The chemical problem at this site was how to cover exposed hydrophobic side chains while satisfying the acidic residues and backbone groups beside them. Burying a greasy surface is usually favorable, but a polar group that loses its water needs a new partner. The target was a gamma-glutamylcyclotransferase family protein from Bacillaceae, and the binder was a nanobody. All structures and outcomes here were computed with a structural model, so they are plausible predictions that no measurement has verified.

Target sequence: MDKVHRKFFIAYGSLMNVDKMVQVCPESYVFGWGSIQDFELEGRALENLKSSAGCNVPVVLYSITAEDEIELASFFDLEVYRKVELNVILTDVNDMVAPYSADYYREGIKGLVYIMKHGKMVNRSPRLLVILLNFLL

Starting nanobody: QVQLQESGGGLVEAGGSLRLSCLGSGLTSSFEQVGWFRQAPGKEREFVASILSRSGSTNYADSVKGRFTISRDNAKNTVYLQMSSLKPEDTAVYYCAGLLVGRQKVWGQGTQVTVSS

The predicted pose of the binder on its target:
């Protein structure tokens, strides 16, 4: 039996919606739900995480394949976004995919997330902006 | 109202086979994942197998890999668990569960599987 190597992806804002996420990443599934510490959600047409001491952002932690990661890289405008790794403290875990572990709740889990590069302008493409607005609406 | 109903449990000799069914009105595209759990007397409920609704990708607990197969029949709104090479330690109440969009989980009532040595 072959095993698929998977990574964790942190979704905030619109990609927390599983229907939207599966359209981008067909093999993705929810691993758990939680938050990122010391950030707040910002943005209008394009979403972002901004450092903010004492604030928390609710997120969904997805398990994704390498092919899903390629689709995410195509979905995000890499002139605007950079891929980083952040720690998520889980409040609940999808027990259809993970055995119980107290460590998810205490120590958290690292995942990939896209945040805006400092000082970057929003992409001026009208088509990309319309696509993002449809996801938000 | 979304409800799940398991069937196919029973008594079987070690080494035998059994197929469980999970039927759900509204089971079709409403669930992102459907899976099976089991609980033996005096033990905690444990994951057995799951299937993603869109892709059909499957996951299995290590204890059942190679012996159990989860599958779905979209036309019948049914998810199956084919169990082969059954062992006495597979004896448990088996529960079907569905994960709805928005992280709600729906459980069936359970079906007893007893494997005699």
């Amino acid at each position: 039996m072959d095993k698929v190597h998977r990574k964790f992806f942190i979704a905030y804002g619109s990609l927390m919606n599983v229907d939207k996420m599966v359209q981008v990443c067909p093999e993705s599934y929810v691993f758990g739900w939680g938050s990122i510490q010391d950030f707040e959600l910002e943005g209008r047409a394009l979403e972002n995480l901004k450092s903010s001491a004492g604030c928390n952002v609710p997120v969904v932690l997805y398990s994704i394949t390498a092919e899903d990661e390629i689709e995410l890289a195509s979905f995000f405008d890499l002139e605007v976004y950079r891929k980083v790794e952040l720690n998520v403290i889980l409040t609940d875990v999808n027990d259809m995919v993970a055995p119980y572990s107290a460590d998810y709740y205490r120590e958290g889990i690292k995942g990939l997330v896209y945040i805006m590069k400092h000082g970057k302008m929003v992409n001026r493409s009208p088509r990309l902006l319309v696509i993002l607005l449809n996801f938000l609406l | 109202q979304v409800q799940l109903q398991e069937s196919g449990g029973g008594l079987v000799e070690a080494g035998g086979s059994l197929r469980l069914s999970c039927l759900g009105s509204g089971l079709t595209s409403s669930f992102e994942q459907v899976g099976w759990f089991r609980q033996a007397p005096g033990k905690e409920r444990e994951f057995v197998a799951s299937i993603l609704s869109r892709s059909g990708s499957t996951n299995y607990a290590d204890s059942v890999k190679g012996r159990f197969t989860i599958s779905r029949d979209n036309a019948k709104n049914t998810v199956y668990l084919q169990m082969s090479s059954l062992k006495p330690e597979d004896t448990a109440v088996y529960y079907c569960a569905g994960l709805l969009v928005g992280r709600q989980k729906v459980w069936g009532q359970g079906t007893q599987v007893t494997v005699s040595s």

In the starting model, the binder's Gln33, Phe37, Phe47, Ser50, Leu99 and Lys105 gathered around Met96, on a target loop that also carried Asn94, Asp95 and Val97. Binder Glu32 and Arg54 reached the target's helical residues Val18 and Val22, while binder Leu52 and Arg103 lay against its strand residues Tyr29 and Trp33. Each round made a mutation in the parent sequence, meaning the best nanobody up to that point, and was judged against it.

## Round 1: position 54

The CDR2 mutation p.Arg54Gln was predicted to be neutral, and the parent sequence stayed. Glutamine rested against target Val22 just as arginine had, which suggested that this contact did not need a positive charge.

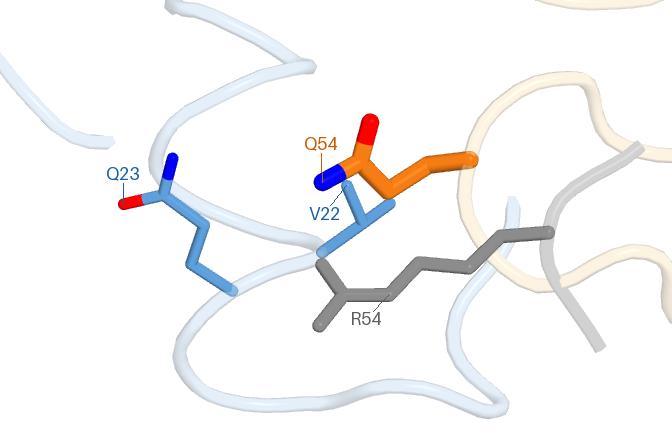
Close-up of p.Arg54Gln, with the old side chain in gray, the new one in orange, and target Val22 and Gln23 in blue. Here and below, any dashes link polar atoms that lie close in one sampled model; only those that persist from model to model count as bonds in the text.

## Round 2: position 105

In CDR3, p.Lys105Ile was predicted to be deleterious and was dropped. Lysine had formed a salt bridge with target Asp95 and lain against Met96. With isoleucine, the model could not place the nanobody reliably. A short, branched hydrocarbon cannot pair with a carboxylate, so the missing charge was a plausible cause.

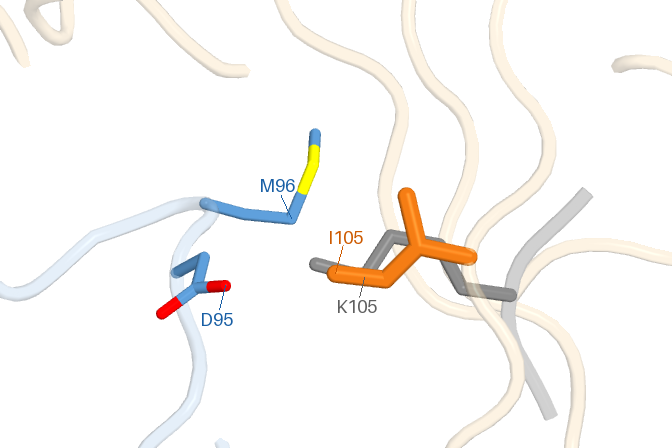
The p.Lys105Ile mutation beside target Asp95 and Met96.

## Round 3: position 59

The prediction for p.Asn59Asp, in CDR2, was deleterious, so asparagine stayed. It had only grazed target Tyr29 and Val97, yet the variant had no dependable binding geometry. Such light contacts explained little, although a negative charge may have been costly near those largely nonpolar side chains.

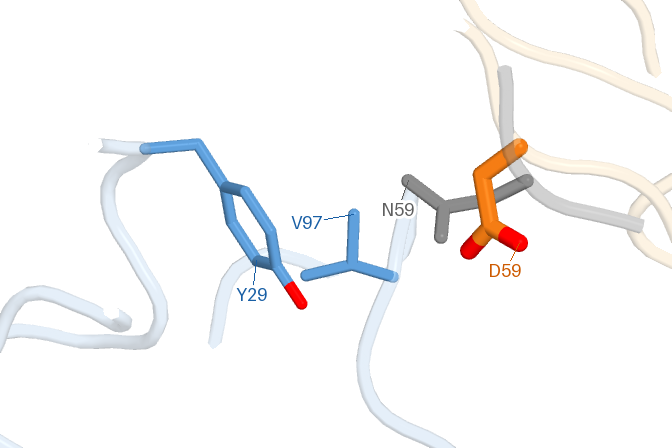
Target Tyr29 and Val97 shown with p.Asn59Asp.

## Round 4: position 33

The CDR1 mutation p.Gln33Leu was predicted to be neutral and was not adopted. Glutamine had hydrogen-bonded to target Asn94 and touched Met96. Leucine gave up the hydrogen bond but contacted both Met96 and Val97, while binder Glu32 gained a hydrogen bond to the backbone of target Val30. The gains and the loss apparently balanced.

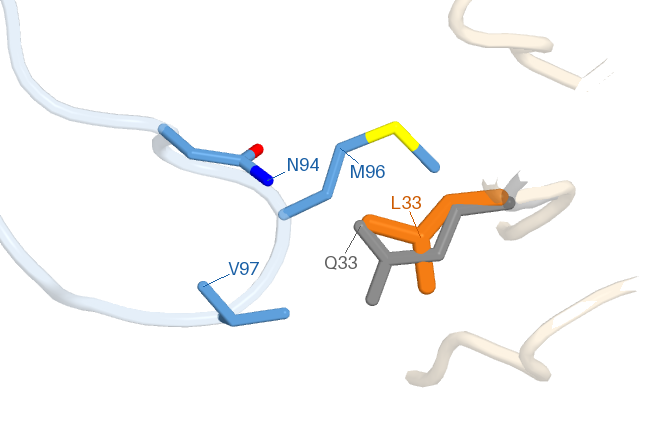
View of p.Gln33Leu with target Asn94, Met96 and Val97.

## Round 5: position 50

Back in CDR2, p.Ser50Asn was predicted to be deleterious and was set aside. Serine had sat against target Met96 and hydrogen-bonded to its backbone, whereas asparagine left the arrangement of the complex uncertain. An amide can also form hydrogen bonds, but its extra length may not have suited the spacing.

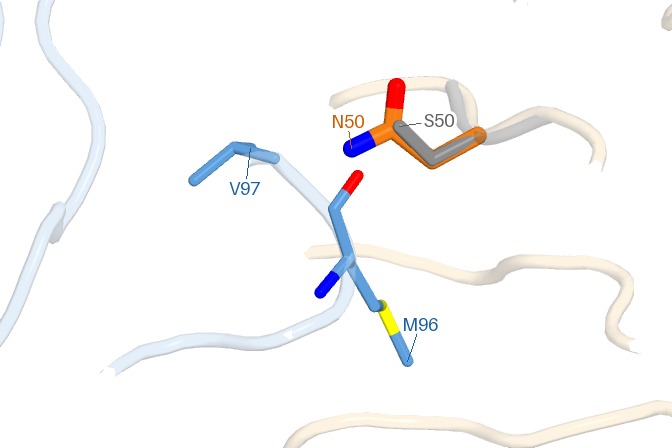
The p.Ser50Asn variant laid onto the earlier design's pose, with target Met96 and Val97.

## Round 6: position 50

Removing the side chain with p.Ser50Gly was also predicted to be deleterious, and serine remained. No convincing complex emerged. Glycine has no hydroxyl to offer the backbone of target Met96, so being small was apparently not enough.

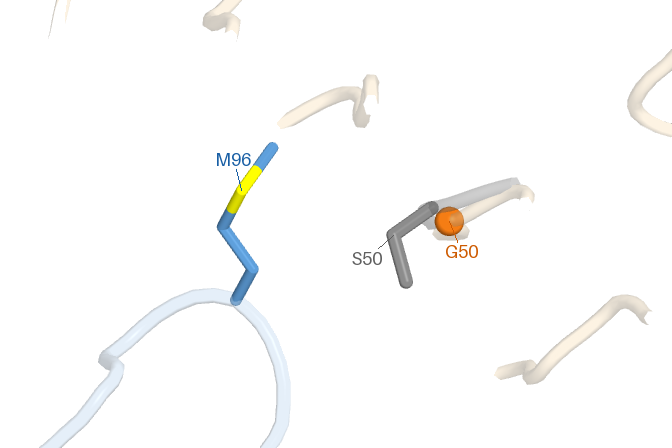
The p.Ser50Gly mutation next to target Met96.

## Round 7: position 99

For p.Leu99Val, in CDR3, the predicted effect was deleterious, leaving the parent sequence in place. Leucine had leaned on target Met96, and the valine variant could not be positioned with confidence. Valine is still hydrophobic, but it is shorter and branches closer to the backbone, so reach or shape probably mattered.

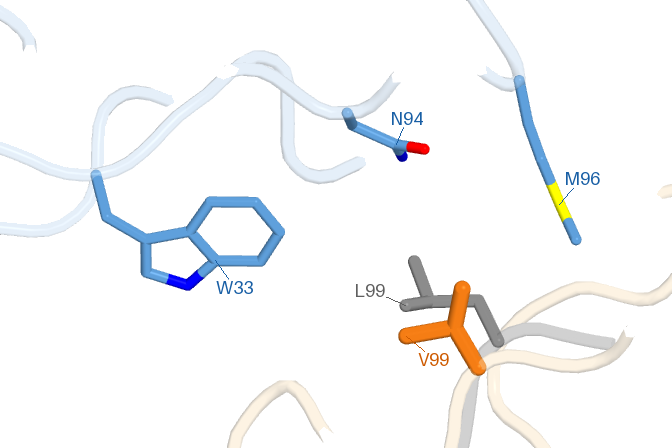
Close-up of p.Leu99Val with target Trp33, Asn94 and Met96.

## Round 8: position 54

The mutation p.Arg54Val was predicted to be neutral, so arginine stayed. Even this much shorter side chain kept the contact with target Val22, suggesting that a little hydrocarbon surface was sufficient.

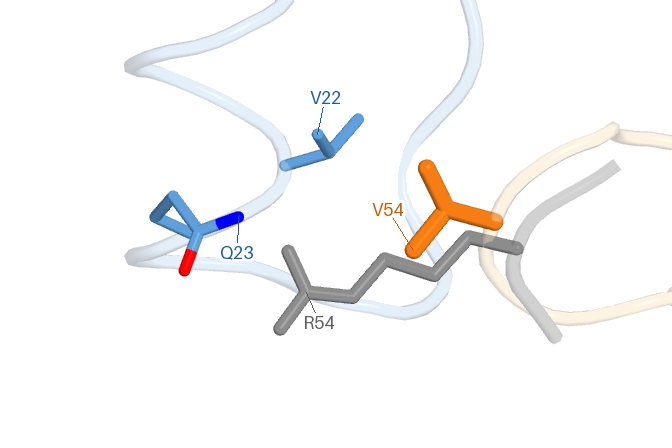
Target Val22 and Gln23 shown with p.Arg54Val.

## Round 9: position 50

Introducing a ring with p.Ser50Phe was predicted to be deleterious, and the mutation was discarded. The model found no trustworthy placement for this variant. Phenylalanine often packs well with methionine, but it could not replace serine's hydrogen bond to the backbone of target Met96 and may have been too bulky. Taken with asparagine and glycine, it pointed to a need for a compact hydroxyl side chain.

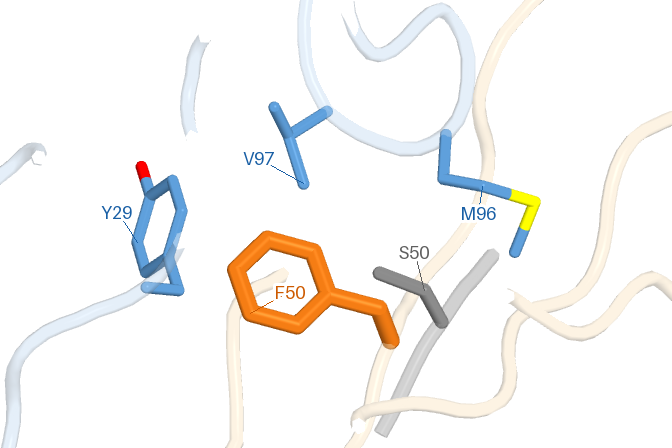
View of p.Ser50Phe with target Tyr29, Met96 and Val97.

## Round 10: position 35

A deleterious effect was predicted for p.Gly35Val in CDR1, so glycine was retained. It had made only glancing contact with target Met96, and adding valine left the binding mode unresolved. The absence of a side chain may have made room for the methionine or for neighboring binder residues.

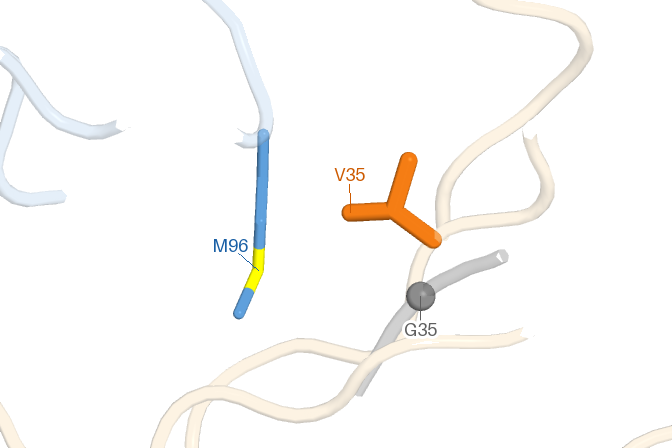
The p.Gly35Val mutation beside target Met96.

## Round 11: position 54

With p.Arg54Lys, the prediction was neutral and the parent sequence stood. Lysine preserved the positive charge and the contact with target Val22. Since glutamine and valine had fared similarly, neither charge nor length seemed to matter much here.

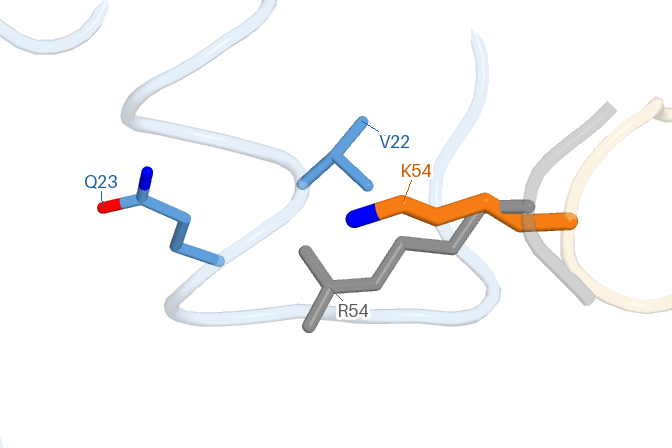
Close-up of p.Arg54Lys with target Val22 and Gln23.

## Round 12: position 34

The CDR1 mutation p.Val34Pro was predicted to be deleterious and went no further. Valine had scarcely reached target Met96, so direct contact did not explain why the proline variant lacked a well-defined complex. Proline restricts the backbone and removes an amide hydrogen, which may have disturbed the binder's local fold.

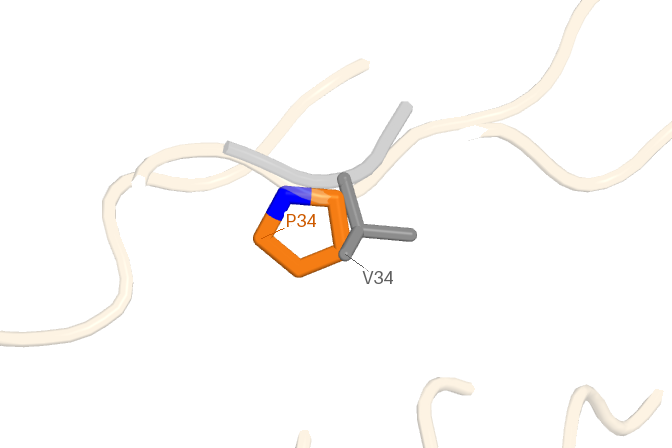
The p.Val34Pro mutation, with no target residue close enough to be drawn.

## Round 13: position 32

Also in CDR1, p.Glu32Tyr was predicted to be strongly beneficial, and the variant became the parent sequence. Glutamate had rested on target Val18, while tyrosine covered both Val18 and the strand residue Val30. An aromatic ring probably suited these valines better than a carboxylate, which is costly to pull out of water.

Elsewhere, binder Arg103 gained a salt bridge with target Asp92, and binder Lys105 lost its packing against target Met96.

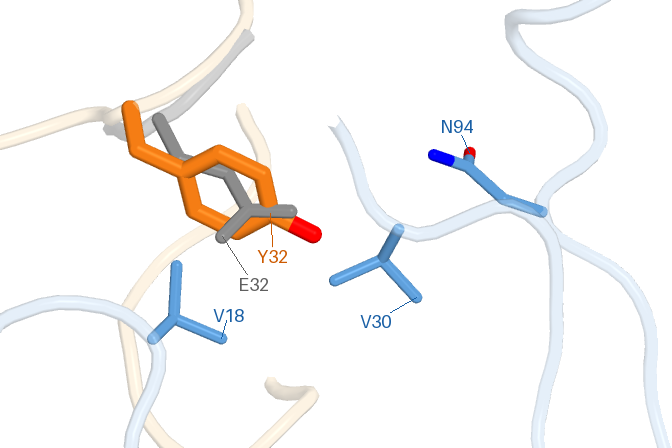
View of p.Glu32Tyr with target Val18, Val30 and Asn94.

## Round 14: position 103

The CDR3 mutation p.Arg103Tyr was predicted to be beneficial and joined Tyr32 in the parent sequence. Arginine had lain against target Trp33 and paired with Asp92. Tyrosine gave up that salt bridge but kept the Trp33 contact, added target Val18, Val30 and Val60, and hydrogen-bonded to the backbone of Met16. A ring with a polar tip seemed well matched to a hydrophobic patch bordered by accessible backbone.

Other binder residues changed contacts too. Tyr32 gained a hydrogen bond to the backbone of target Val30, Leu99 met target Trp33, and Val101 met target Val18, while Ser57 lost its hydrogen bond to target Glu27.

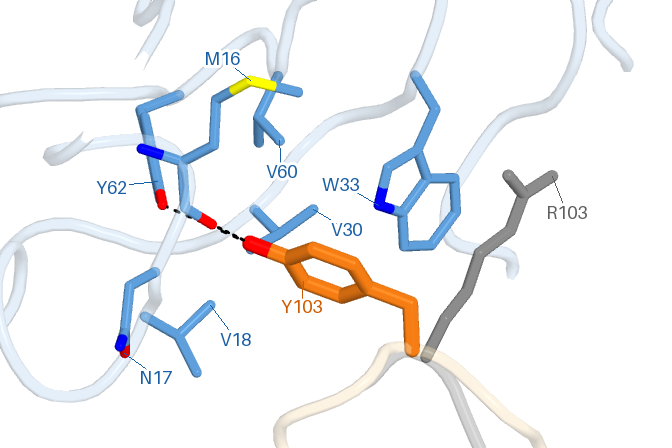
The p.Arg103Tyr mutation among target Met16, Val18, Val30, Trp33, Val60 and Tyr62.

## Round 15: position 100

A beneficial effect was predicted for p.Leu100Thr in CDR3, and it was carried forward with both tyrosines. Neither leucine nor threonine touched the target consistently, although binder Lys105 regained its packing against target Met96. Direct contacts did not explain the gain. A smaller, more polar residue may have helped the loop settle.

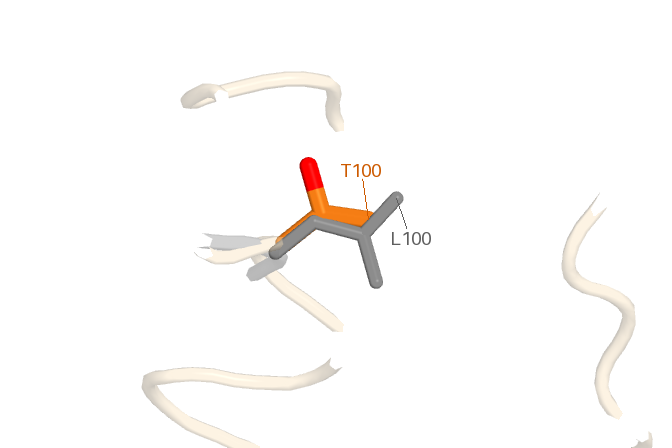
Close-up of p.Leu100Thr, with no target residue near enough to be shown.

## Round 16: position 33

Tried on the updated parent sequence, p.Gln33Leu was predicted to be strongly deleterious and was rejected. Leucine kept the contact with target Met96 and lost the hydrogen bond to Asn94, this time without picking up Val97.

Binder Tyr32 exchanged its packing on target Val30 for Val22 and Tyr29. Binder Asn59 lost a hydrogen bond to the backbone of target Met96, and binder Leu99 left target Trp33, although binder Ser57 recovered its bond to target Glu27. The same mutation had been neutral in round 4, so the remodelled interface appeared to depend more on glutamine.

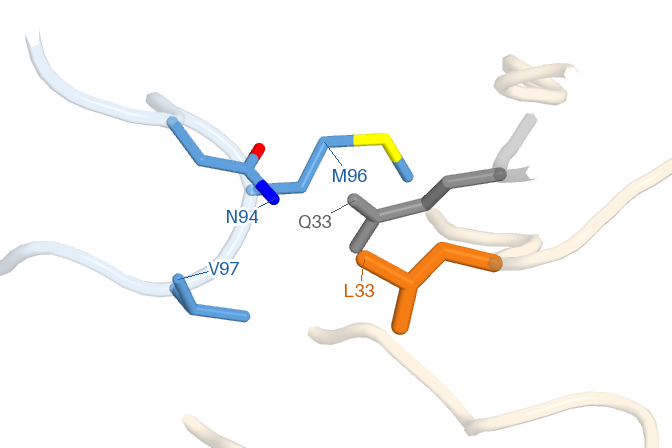
Target Asn94, Met96 and Val97 shown with p.Gln33Leu.

## The resulting design

The best design overall was p.Glu32Tyr + p.Leu100Thr + p.Arg103Tyr. It was predicted to be far better than the starting nanobody, and its interface was modelled with confidence.

Final nanobody: QVQLQESGGGLVEAGGSLRLSCLGSGLTSSFYQVGWFRQAPGKEREFVASILSRSGSTNYADSVKGRFTISRDNAKNTVYLQMSSLKPEDTAVYYCAGLTVGYQKVWGQGTQVTVSS

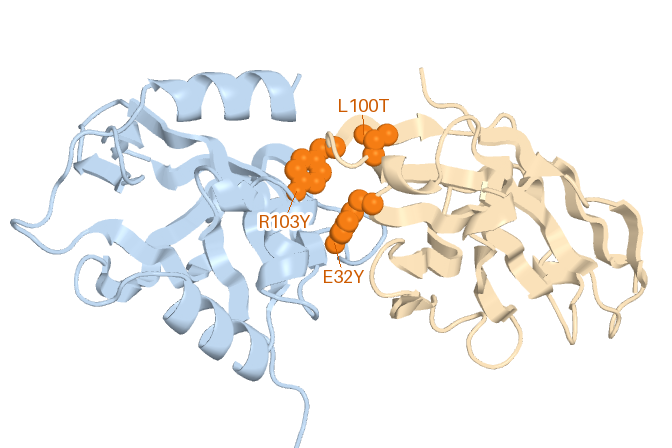
The whole final complex, with the target in pale blue, the binder in pale orange, and side chains that differ from the start as orange spheres.

## What the target wanted from a binder

The predictions favored aromatic side chains with polar tips over the target's hydrophobic patch. Binder Tyr32 and Tyr103 both covered target Val18 and Val30 and hydrogen-bonded to the target backbone. In the final model, Tyr103 also contacted target Trp33 and Val60 and hydrogen-bonded to Tyr62. Binder Leu99 and Val101 added hydrophobic packing, while threonine was preferred to leucine at position 100, probably for indirect reasons.

Around target Met96, the predictions favored keeping the original binder residues. Phe37 and Phe47 supplied aromatic packing, though neither was varied. Ser50 and Asn59 hydrogen-bonded to the methionine's backbone, Gln33 bonded to target Asn94, and Lys105 paired with target Asp95. Binder position 54 tolerated every replacement tried, but those rounds used the starting design, and Arg54 formed a salt bridge with target Asp19 in the final model.

The predictions argued against enlarging or removing the binder's Ser50 side chain, adding bulk at Gly35, shortening Leu99, or placing proline at 34, aspartate at 59 or isoleucine at 105. Once the tyrosines and Thr100 were present, they also strongly disfavored leucine at 33. Overall, they favored a binder that extended its aromatic cover over the target's valines while preserving the close, polar fit around the Met96 loop.